The target is the type VI secretion system tube protein Hcp from Cellulomonas.

Target sequence: MTTYLRLESIDGDAASRGHEKWIEVDSISWGAAAATSAGSGRASGRVTPEPLRLTTRPGRHSPGVLRALLDGTKVPSARVERTAGGEQEVTVERWELTNARVVAHTRDVADDAGTESITLEYGRVAYSVILRTASGKVGKTFTTAWDTATGIVT

Starting binder sequence: DEEEEEESSEHSRALRSLAREAVRFAKANGIDSELSVLMLFLGMAQAAGQKVSQEQMAEILALMAKLMKEAS

Predicted structure:
């Protein structure tokens, strides 16, 4: 499994076919929270999506990501793709973010280059699961989009 | 209304069936984030023409979280 991030106008170091100049991602953290009922502590309210948090290695993308954080420049389009397979990688999960914004960029430095964390807020996310047949062909694709400001799910 | 109530029961049953299927697909594809599983379910529900209210969404999320914790 390999995960790639593309931030529009910010090139990364990936060289894999189909993901040239993307940013290689070591991990994704993505979740949702439900509001709790007052006094009960039970999850019973509206479900809201959380920002997308990614870990990467420092690279060609790092200065541009930091600049976007510092000056508040939105990233008009961002995409994350999780791939499976051996010689020919196939996408099995996709996040498409619209009007994304870098809201955190941290680096844990050791004797080597270390690791980074990038946190993205977004105005809209379209999440896709691409199911594969036993032969590796596309079987079914399910896509759901969520507008974070209005709460509309399509 | 008897027809309305019967349709509501069938609708609820259909959503729970889709939720179980979404969990099965998620486990088979290494998807373990609660939000990812919820979004998968919503995509499956849309493909099946099933509407999901916010109340149903919370109930379904709780059900799927429970199912995701069960050993396969």
């Amino acid at each position: 499994m390999t995960t790639y991030l593309r931030l529009e106008s910010i090139d990364g170091d990936a060289a894999s076919r189909g993901h040239e100049k993307w940013i290689e991602v070591d991990s994704i953290s993505w979740g949702a929270a439900a509001a709790t009922s007052a006094g009960s502590g039970r999850a019973s309210g509206r479900v809201t999506p959380e920002p997308l948090r990614l870990t990467t290695r420092p690279g060609r993308h790092s200065p541009g990501v930091l600049r976007a954080l510092l000056d508040g420049t939105k990233v008009p389009s961002a995409r994350v793709e999780r791939t499976a397979g051996g010689e020919q990688e196939v996408t099995v999960e996709r996040w498409e973010l619209t009007n994304a914004r870098v809201v955190a960029h941290t680096r844990d430095v050791a004797d080597d280059a270390g690791t980074e964390s990038i946190t993205l807020e977004y105005g809209r996310v379209a999440y896709s699961v691409i199911l594969r047949t036993a032969s590796g062909k596309v079987g079914k694709t399910f896509t759901t989009a969520w507008d974070t400001a209005t709460g509309i799910v399509t | 209304d008897e027809e309305e109530e019967e349709e509501s029961s069938e609708h609820s049953r259909a959503l729970r069936s889709l939720a179980r299927e979404a969990v099965r697909f998620a486990k088979a594809n290494g998807i373990d984030s609660e939000l990812s599983v919820l979004m998968l379910f919503l995509g499956m529900a849309q493909a099946a023409g099933q509407k999901v209210s916010q109340e149903q969404m919370a109930e379904i999320l709780a059900l799927m979280a429970k199912l995701m914790k069960e050993a396969s």

Every structure and binding outcome here is a computed prediction, untested by experiment.

## Candidate 1

Relative to the starting design, our first template, p.Asn29Ile, p.Ser33Thr and p.Leu40Glu together weaken the predicted interaction. No reliable pose emerges. Binder Leu40 rests on target Val129 and Phe142, so burying a charge there is a plausible cause. But binder residues 29 and 33, which hydrogen-bond to target Arg82 and Trp30, change too.

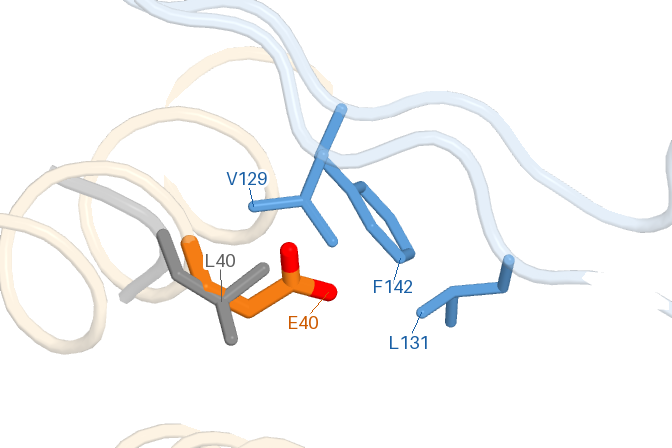
p.Leu40Glu overlaid on the template's pose near Val129 and Phe142, with the old side chain gray, the new orange and target residues blue. These views use one predicted model apiece and draw its polar contacts as dashes; the text counts only contacts that most of the models share.

## Candidate 2

The replacement p.Leu35Glu likely disfavors complex formation. Leu35, in the binder's second helix, covers target Trp30, Gly31, Ala32 and Trp146. Glutamate yields no dependable pose, presumably because this nonpolar patch cannot compensate a charge for the water it sheds.

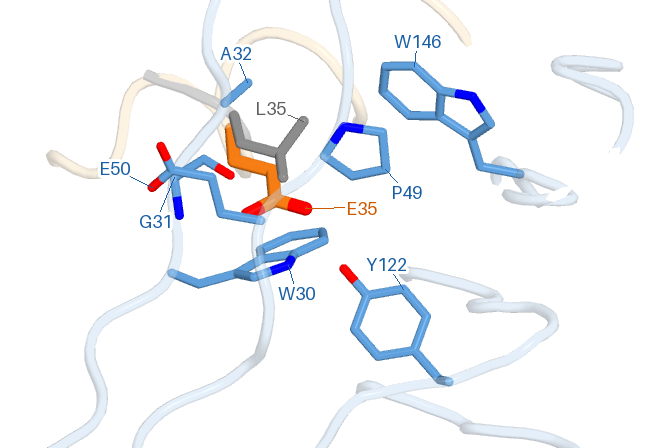
p.Leu35Glu overlaid on the template's pose, beside target Trp30, Gly31, Ala32 and Trp146.

## Candidate 3

For p.Leu40Ile, predicted affinity declines from the template. Leucine's fit against target Val129 and Phe142 gives way to an uncertain pose. Isoleucine is equally greasy, but it branches next to the backbone, which may suit this helical position poorly.

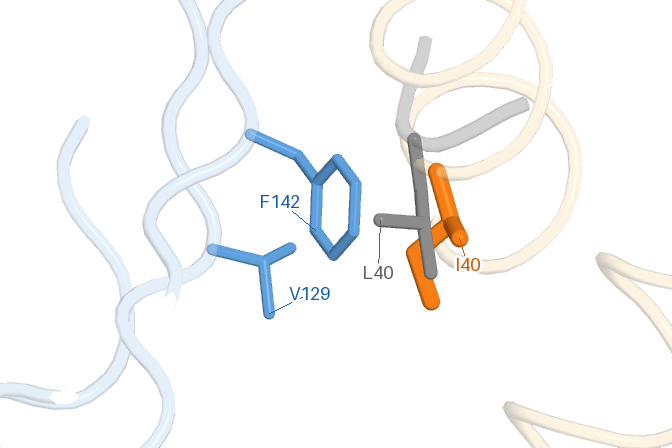
p.Leu40Ile beside target Val129 and Phe142.

## Candidate 4

Introduced together, p.Ser36Val and p.Gly43Leu are a setback for predicted binding. Binder Ser36 lies against target Tyr127, and Gly43 makes a backbone hydrogen bond to target Thr144. Both small residues grow, so crowding at either could explain why the pose is unresolved.

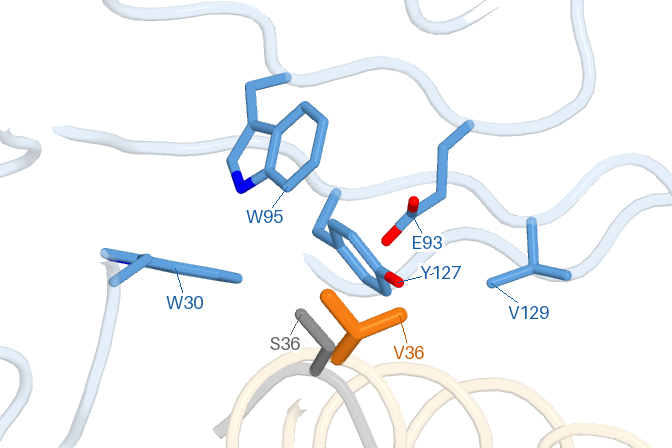
p.Ser36Val overlaid on the template's pose, near target Trp95 and Tyr127.

## Candidate 5

With p.Gly30Tyr and p.Met39Lys, the binder likely ranks below the template, and it cannot be placed reliably. Binder Met39 nestles among target Trp30, Tyr127, Thr144 and Trp146, probably poor surroundings for a buried charge. Tyrosine might also strain the binder loop where Gly30's backbone bonds to target Arg82.

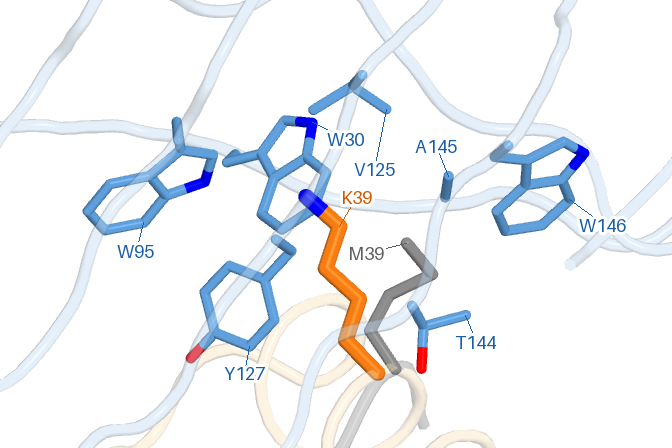
p.Met39Lys overlaid on the template's pose, among target Trp30, Tyr127, Thr144 and Trp146.

## Candidate 6

If p.Gly43Leu, p.Gln54Arg and p.Ala58Met are made, the binder is expected to bind worse. Again leucine at 43 accompanies an unsettled pose. That hints at crowding, although the third helix also changes, where binder Gln54 meets target Arg46 and Ala58 grazes target Gly45.

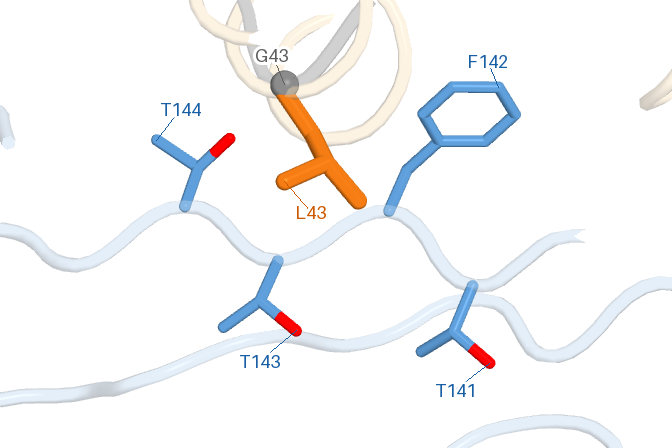
p.Gly43Leu overlaid on the template's pose, near target Phe142, Thr143 and Thr144.

## Candidate 7

Relative to the template, p.Leu40Ala and p.Ala58Arg make the predicted interaction much stronger. Binder Ala40 keeps target Val129 but loses Phe142, Arg58 has no lasting contact, and Gln54 leaves target Arg46. Meanwhile, in the first helix, Phe25 gains target Val129 and Ile130, and Asn29 gains Val92. Perhaps the smaller residue lets that helix settle closer, though neither replacement is tested alone. This becomes the template.

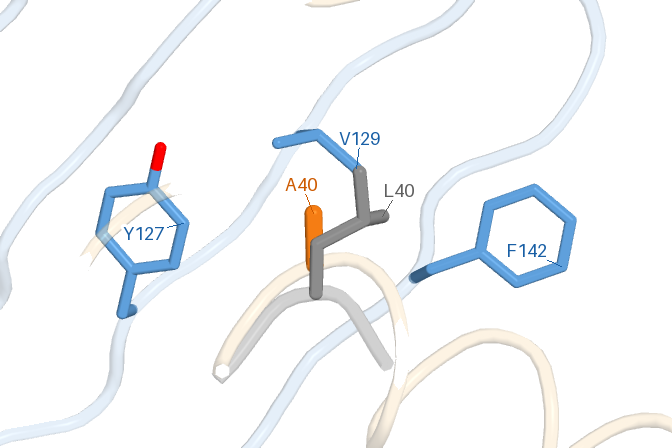
p.Leu40Ala beside target Tyr127, Val129 and Phe142.

## Candidate 8

The replacement p.Met39Phe likely favors complex formation. Phenylalanine keeps methionine's target partners, Trp30, Tyr127, Thr144 and Trp146, along with the backbone hydrogen bond to Thr144. With those unchanged, we can only infer that a rigid ring fills this aromatic pocket better than a flexible chain. We carry it forward.

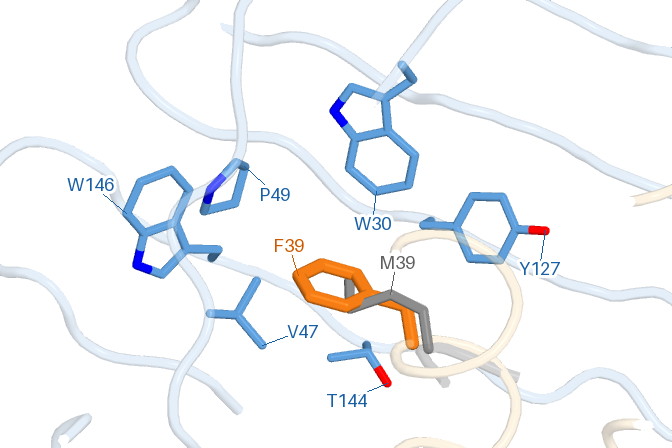
p.Met39Phe among target Trp30, Tyr127, Thr144 and Trp146.

## Candidate 9

For p.Asn29Leu, p.Arg58Ala and p.Ala62Leu, predicted affinity falls far below the template. Binder residue 29 keeps target Arg82 and Val92 but loses Met1. Ala58 meets target Gly45, and Leu62 finds no regular partner. Binder Phe25 loses target Val92, Val129 and Ile130, which may matter, but we cannot single out a cause.

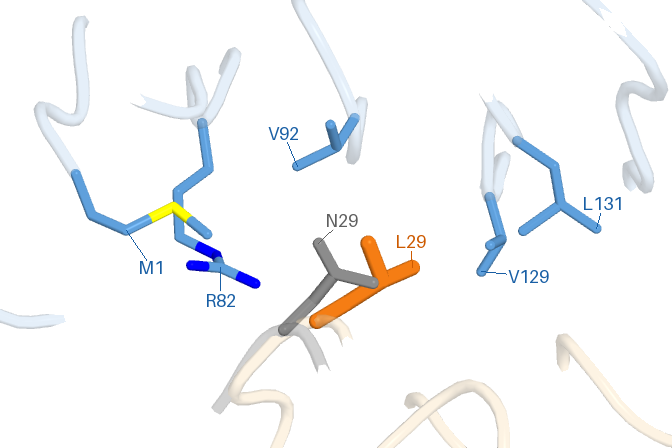
p.Asn29Leu near target Met1, Arg82 and Val92.

## Candidate 10

Introduced into this binder, p.Ala47Glu is a major setback for predicted binding. Alanine, in the second helix, lies against the ring of target Phe142. Glutamate produces no trustworthy pose, probably being too large or too polar for that contact.

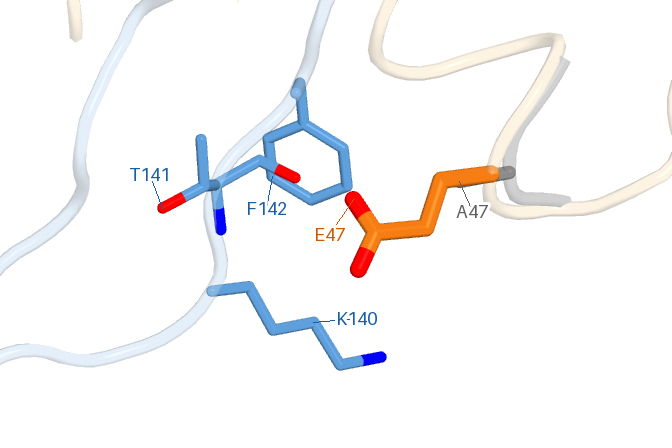
p.Ala47Glu overlaid on the template's pose, near target Lys140 and Phe142.

## Candidate 11

With p.Asn29Leu, p.Gly43Ala and p.Ala62Leu, the binder likely ranks far below the template, and its placement is uncertain. The replacements at 29 and 62 already appeared in Candidate 9. The new element is a methyl group where the binder's backbone bonds to target Thr144, and its share of the loss is unclear.

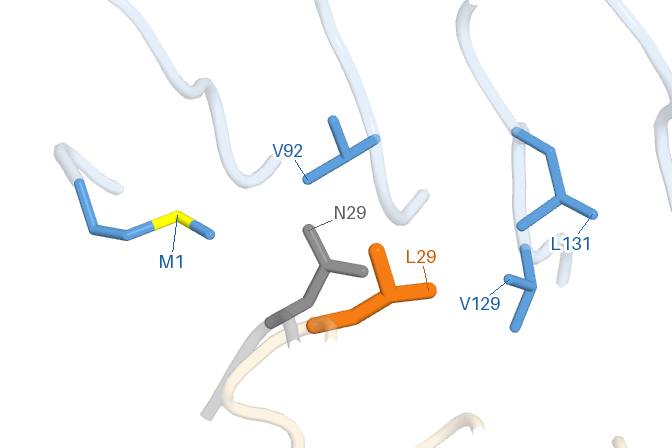
p.Asn29Leu near target Met1, Val92 and Val129.

## Candidate 12

If p.Phe25Tyr, p.Glu34Gln and p.Leu61Lys are made, the binder is expected to bind much worse. No convincing pose remains. Of these positions, only Phe25 consistently touches the template's partner, at target Val92, Val129, Ile130 and Leu131. A hydroxyl may be unwelcome there, though lysine at 61 could also disturb the binder's own fold.

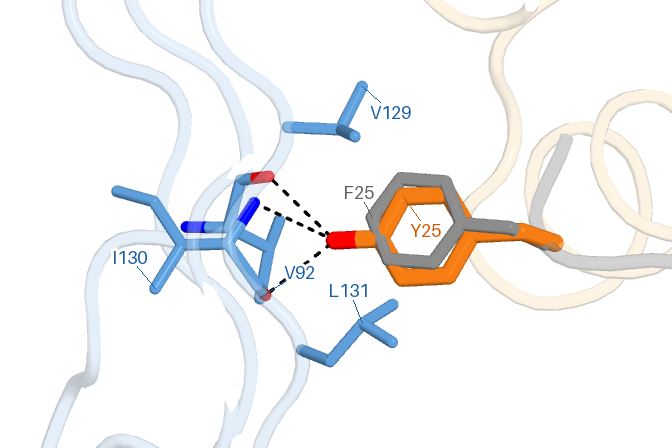
p.Phe25Tyr beside target Val92, Val129, Ile130 and Leu131.

## Candidate 13

Relative to the template, p.Asp32Lys, p.Leu35Ser and p.Arg58Ala make the predicted interaction much weaker. Binder Ser35 still touches target Trp30 and now hydrogen-bonds to the backbone of Gly31 and Ala32. Binder Ser36 gains a bond to target Glu93, and Phe39 reaches Pro49. Lys32 and Ala58 add little contact. The new bonds may not repay the loss of leucine's nonpolar bulk.

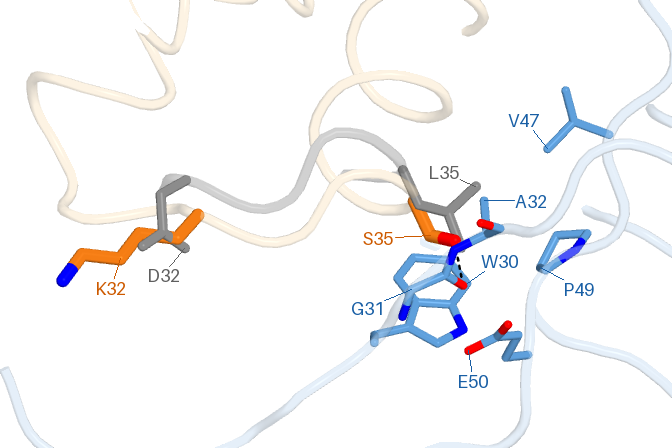
p.Leu35Ser and p.Asp32Lys, with target Trp30, Gly31 and Ala32.

## Candidate 14

On its own, p.Gly43Ala likely disfavors complex formation strongly. One added methyl group leaves no credible pose. Glycine presumably lets the binder's helix come close enough to the target strand for a good backbone hydrogen bond to Thr144.

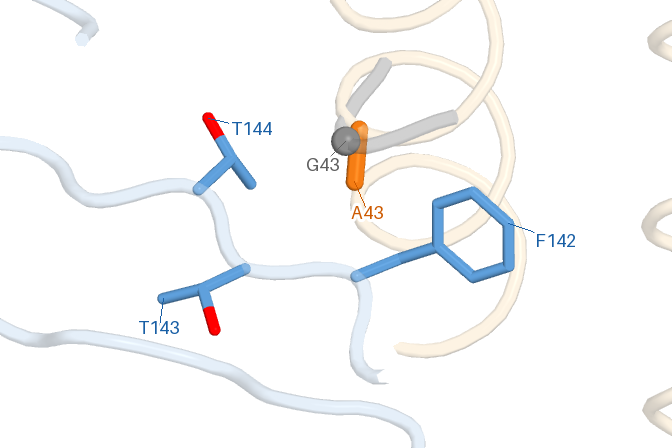
p.Gly43Ala beside target Phe142, Thr143 and Thr144.

## Candidate 15

For p.Phe25Ile, predicted affinity drops steeply from the template, and the pose becomes doubtful. The binder's ring spans target Val92, Val129, Ile130 and Leu131. Isoleucine is hydrophobic too, but probably lacks the reach and flat face to cover them.

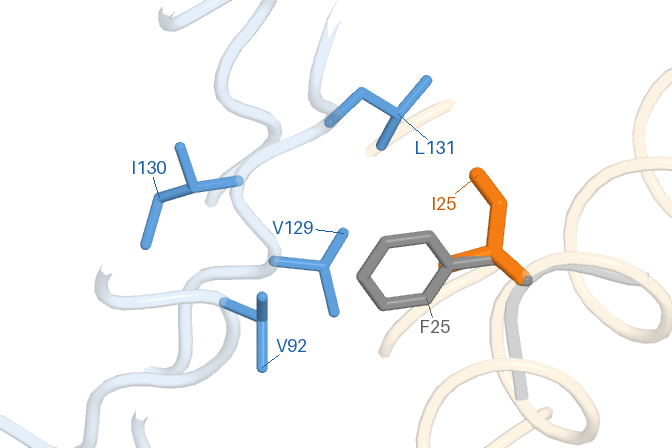
p.Phe25Ile overlaid on the template's pose, beside target Val92, Val129, Ile130 and Leu131.

## Candidate 16

Introduced together, p.Asn29Leu, p.Ala40Leu and p.Arg58Ala improve predicted binding. Binder Leu40 recovers target Phe142, Leu29 holds Arg82 and Val92 without Met1, and Ala58 brushes Gly45. Phe25 loses the same contacts as in Candidate 9, so that loss need not be costly. The two candidates differ only at 40 and 62, suggesting that leucine at 40, alanine at 62, or both suit this background. This is our new template, with both of Candidate 7's replacements undone.

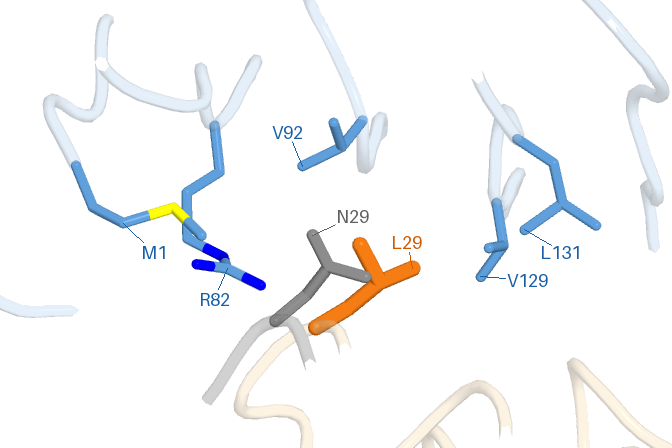
p.Asn29Leu near target Arg82, Val92 and Leu131.

## Candidate 17

With p.Leu38Phe and p.Gly43Ala, the binder likely ranks below the template. Binder residue 38 loses target Val47. This time Ala43 is accommodated, keeping the Thr144 bond and touching target Phe142 and Thr143, but binder Ala47 loses Phe142. The methyl group may prop the helix away, though either replacement could be responsible.

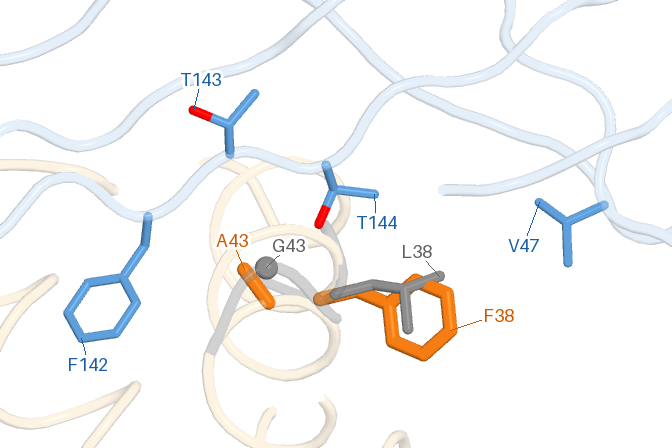
p.Gly43Ala and p.Leu38Phe, with target Val47, Phe142, Thr143 and Thr144.

## Candidate 18

If p.Leu29Ala, p.Phe39Arg and p.Gly43Pro are made, the binder is expected to bind much worse, with no well-defined pose. Alanine shortens the side chain facing target Val92, arginine brings charge to the aromatic pocket, and proline can kink the helix beside target Thr144. Any of these could contribute.

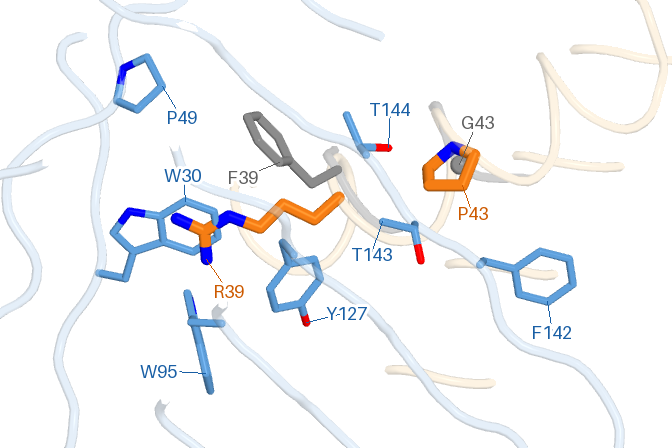
p.Phe39Arg and p.Gly43Pro overlaid on the template's pose, near target Trp30, Tyr127 and Thr144.

## What the target wants

The best design overall is Candidate 16, which has a confidently modelled interface and far better predicted binding than the start. It differs from the start only by p.Asn29Leu and p.Met39Phe, and only the latter was tested alone.

Final binder sequence: DEEEEEESSEHSRALRSLAREAVRFAKALGIDSELSVLFLFLGMAQAAGQKVSQEQMAEILALMAKLMKEAS

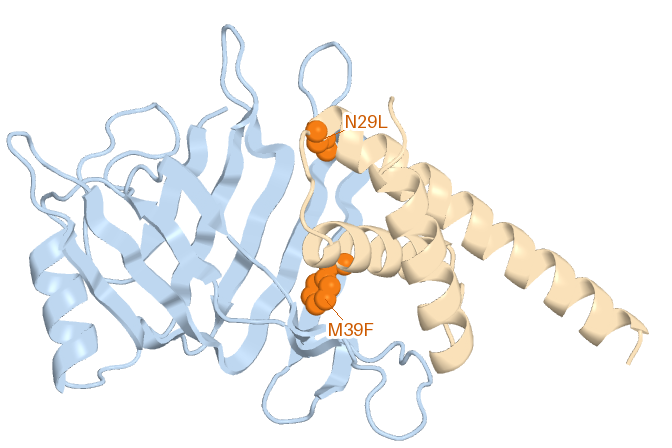
The final complex, with the target pale blue, the binder pale orange and side chains that differ from the start as orange spheres.

The predictions favor a binder whose second helix lays a largely nonpolar face across the target's strands. They favor phenylalanine at binder position 39, among target Trp30, Tyr127, Thr144 and Trp146, and leucine at 35, over Trp30. They also favor glycine at 43, against Thr144, and alanine at 47, against Phe142.

Position 40, facing target Val129, works with leucine or alanine depending on the background. In the first helix, Phe25 is favored against target Leu131, while leucine at 29 fits beside target Val92 and preserves the backbone bond to Arg82.

On these predictions, avoid isoleucine at 25 or 40, glutamate at 35 or 47, and anything larger than glycine at 43. Charge at 39 or 40 and serine at 35 also look unfavorable, though each appears only alongside other replacements.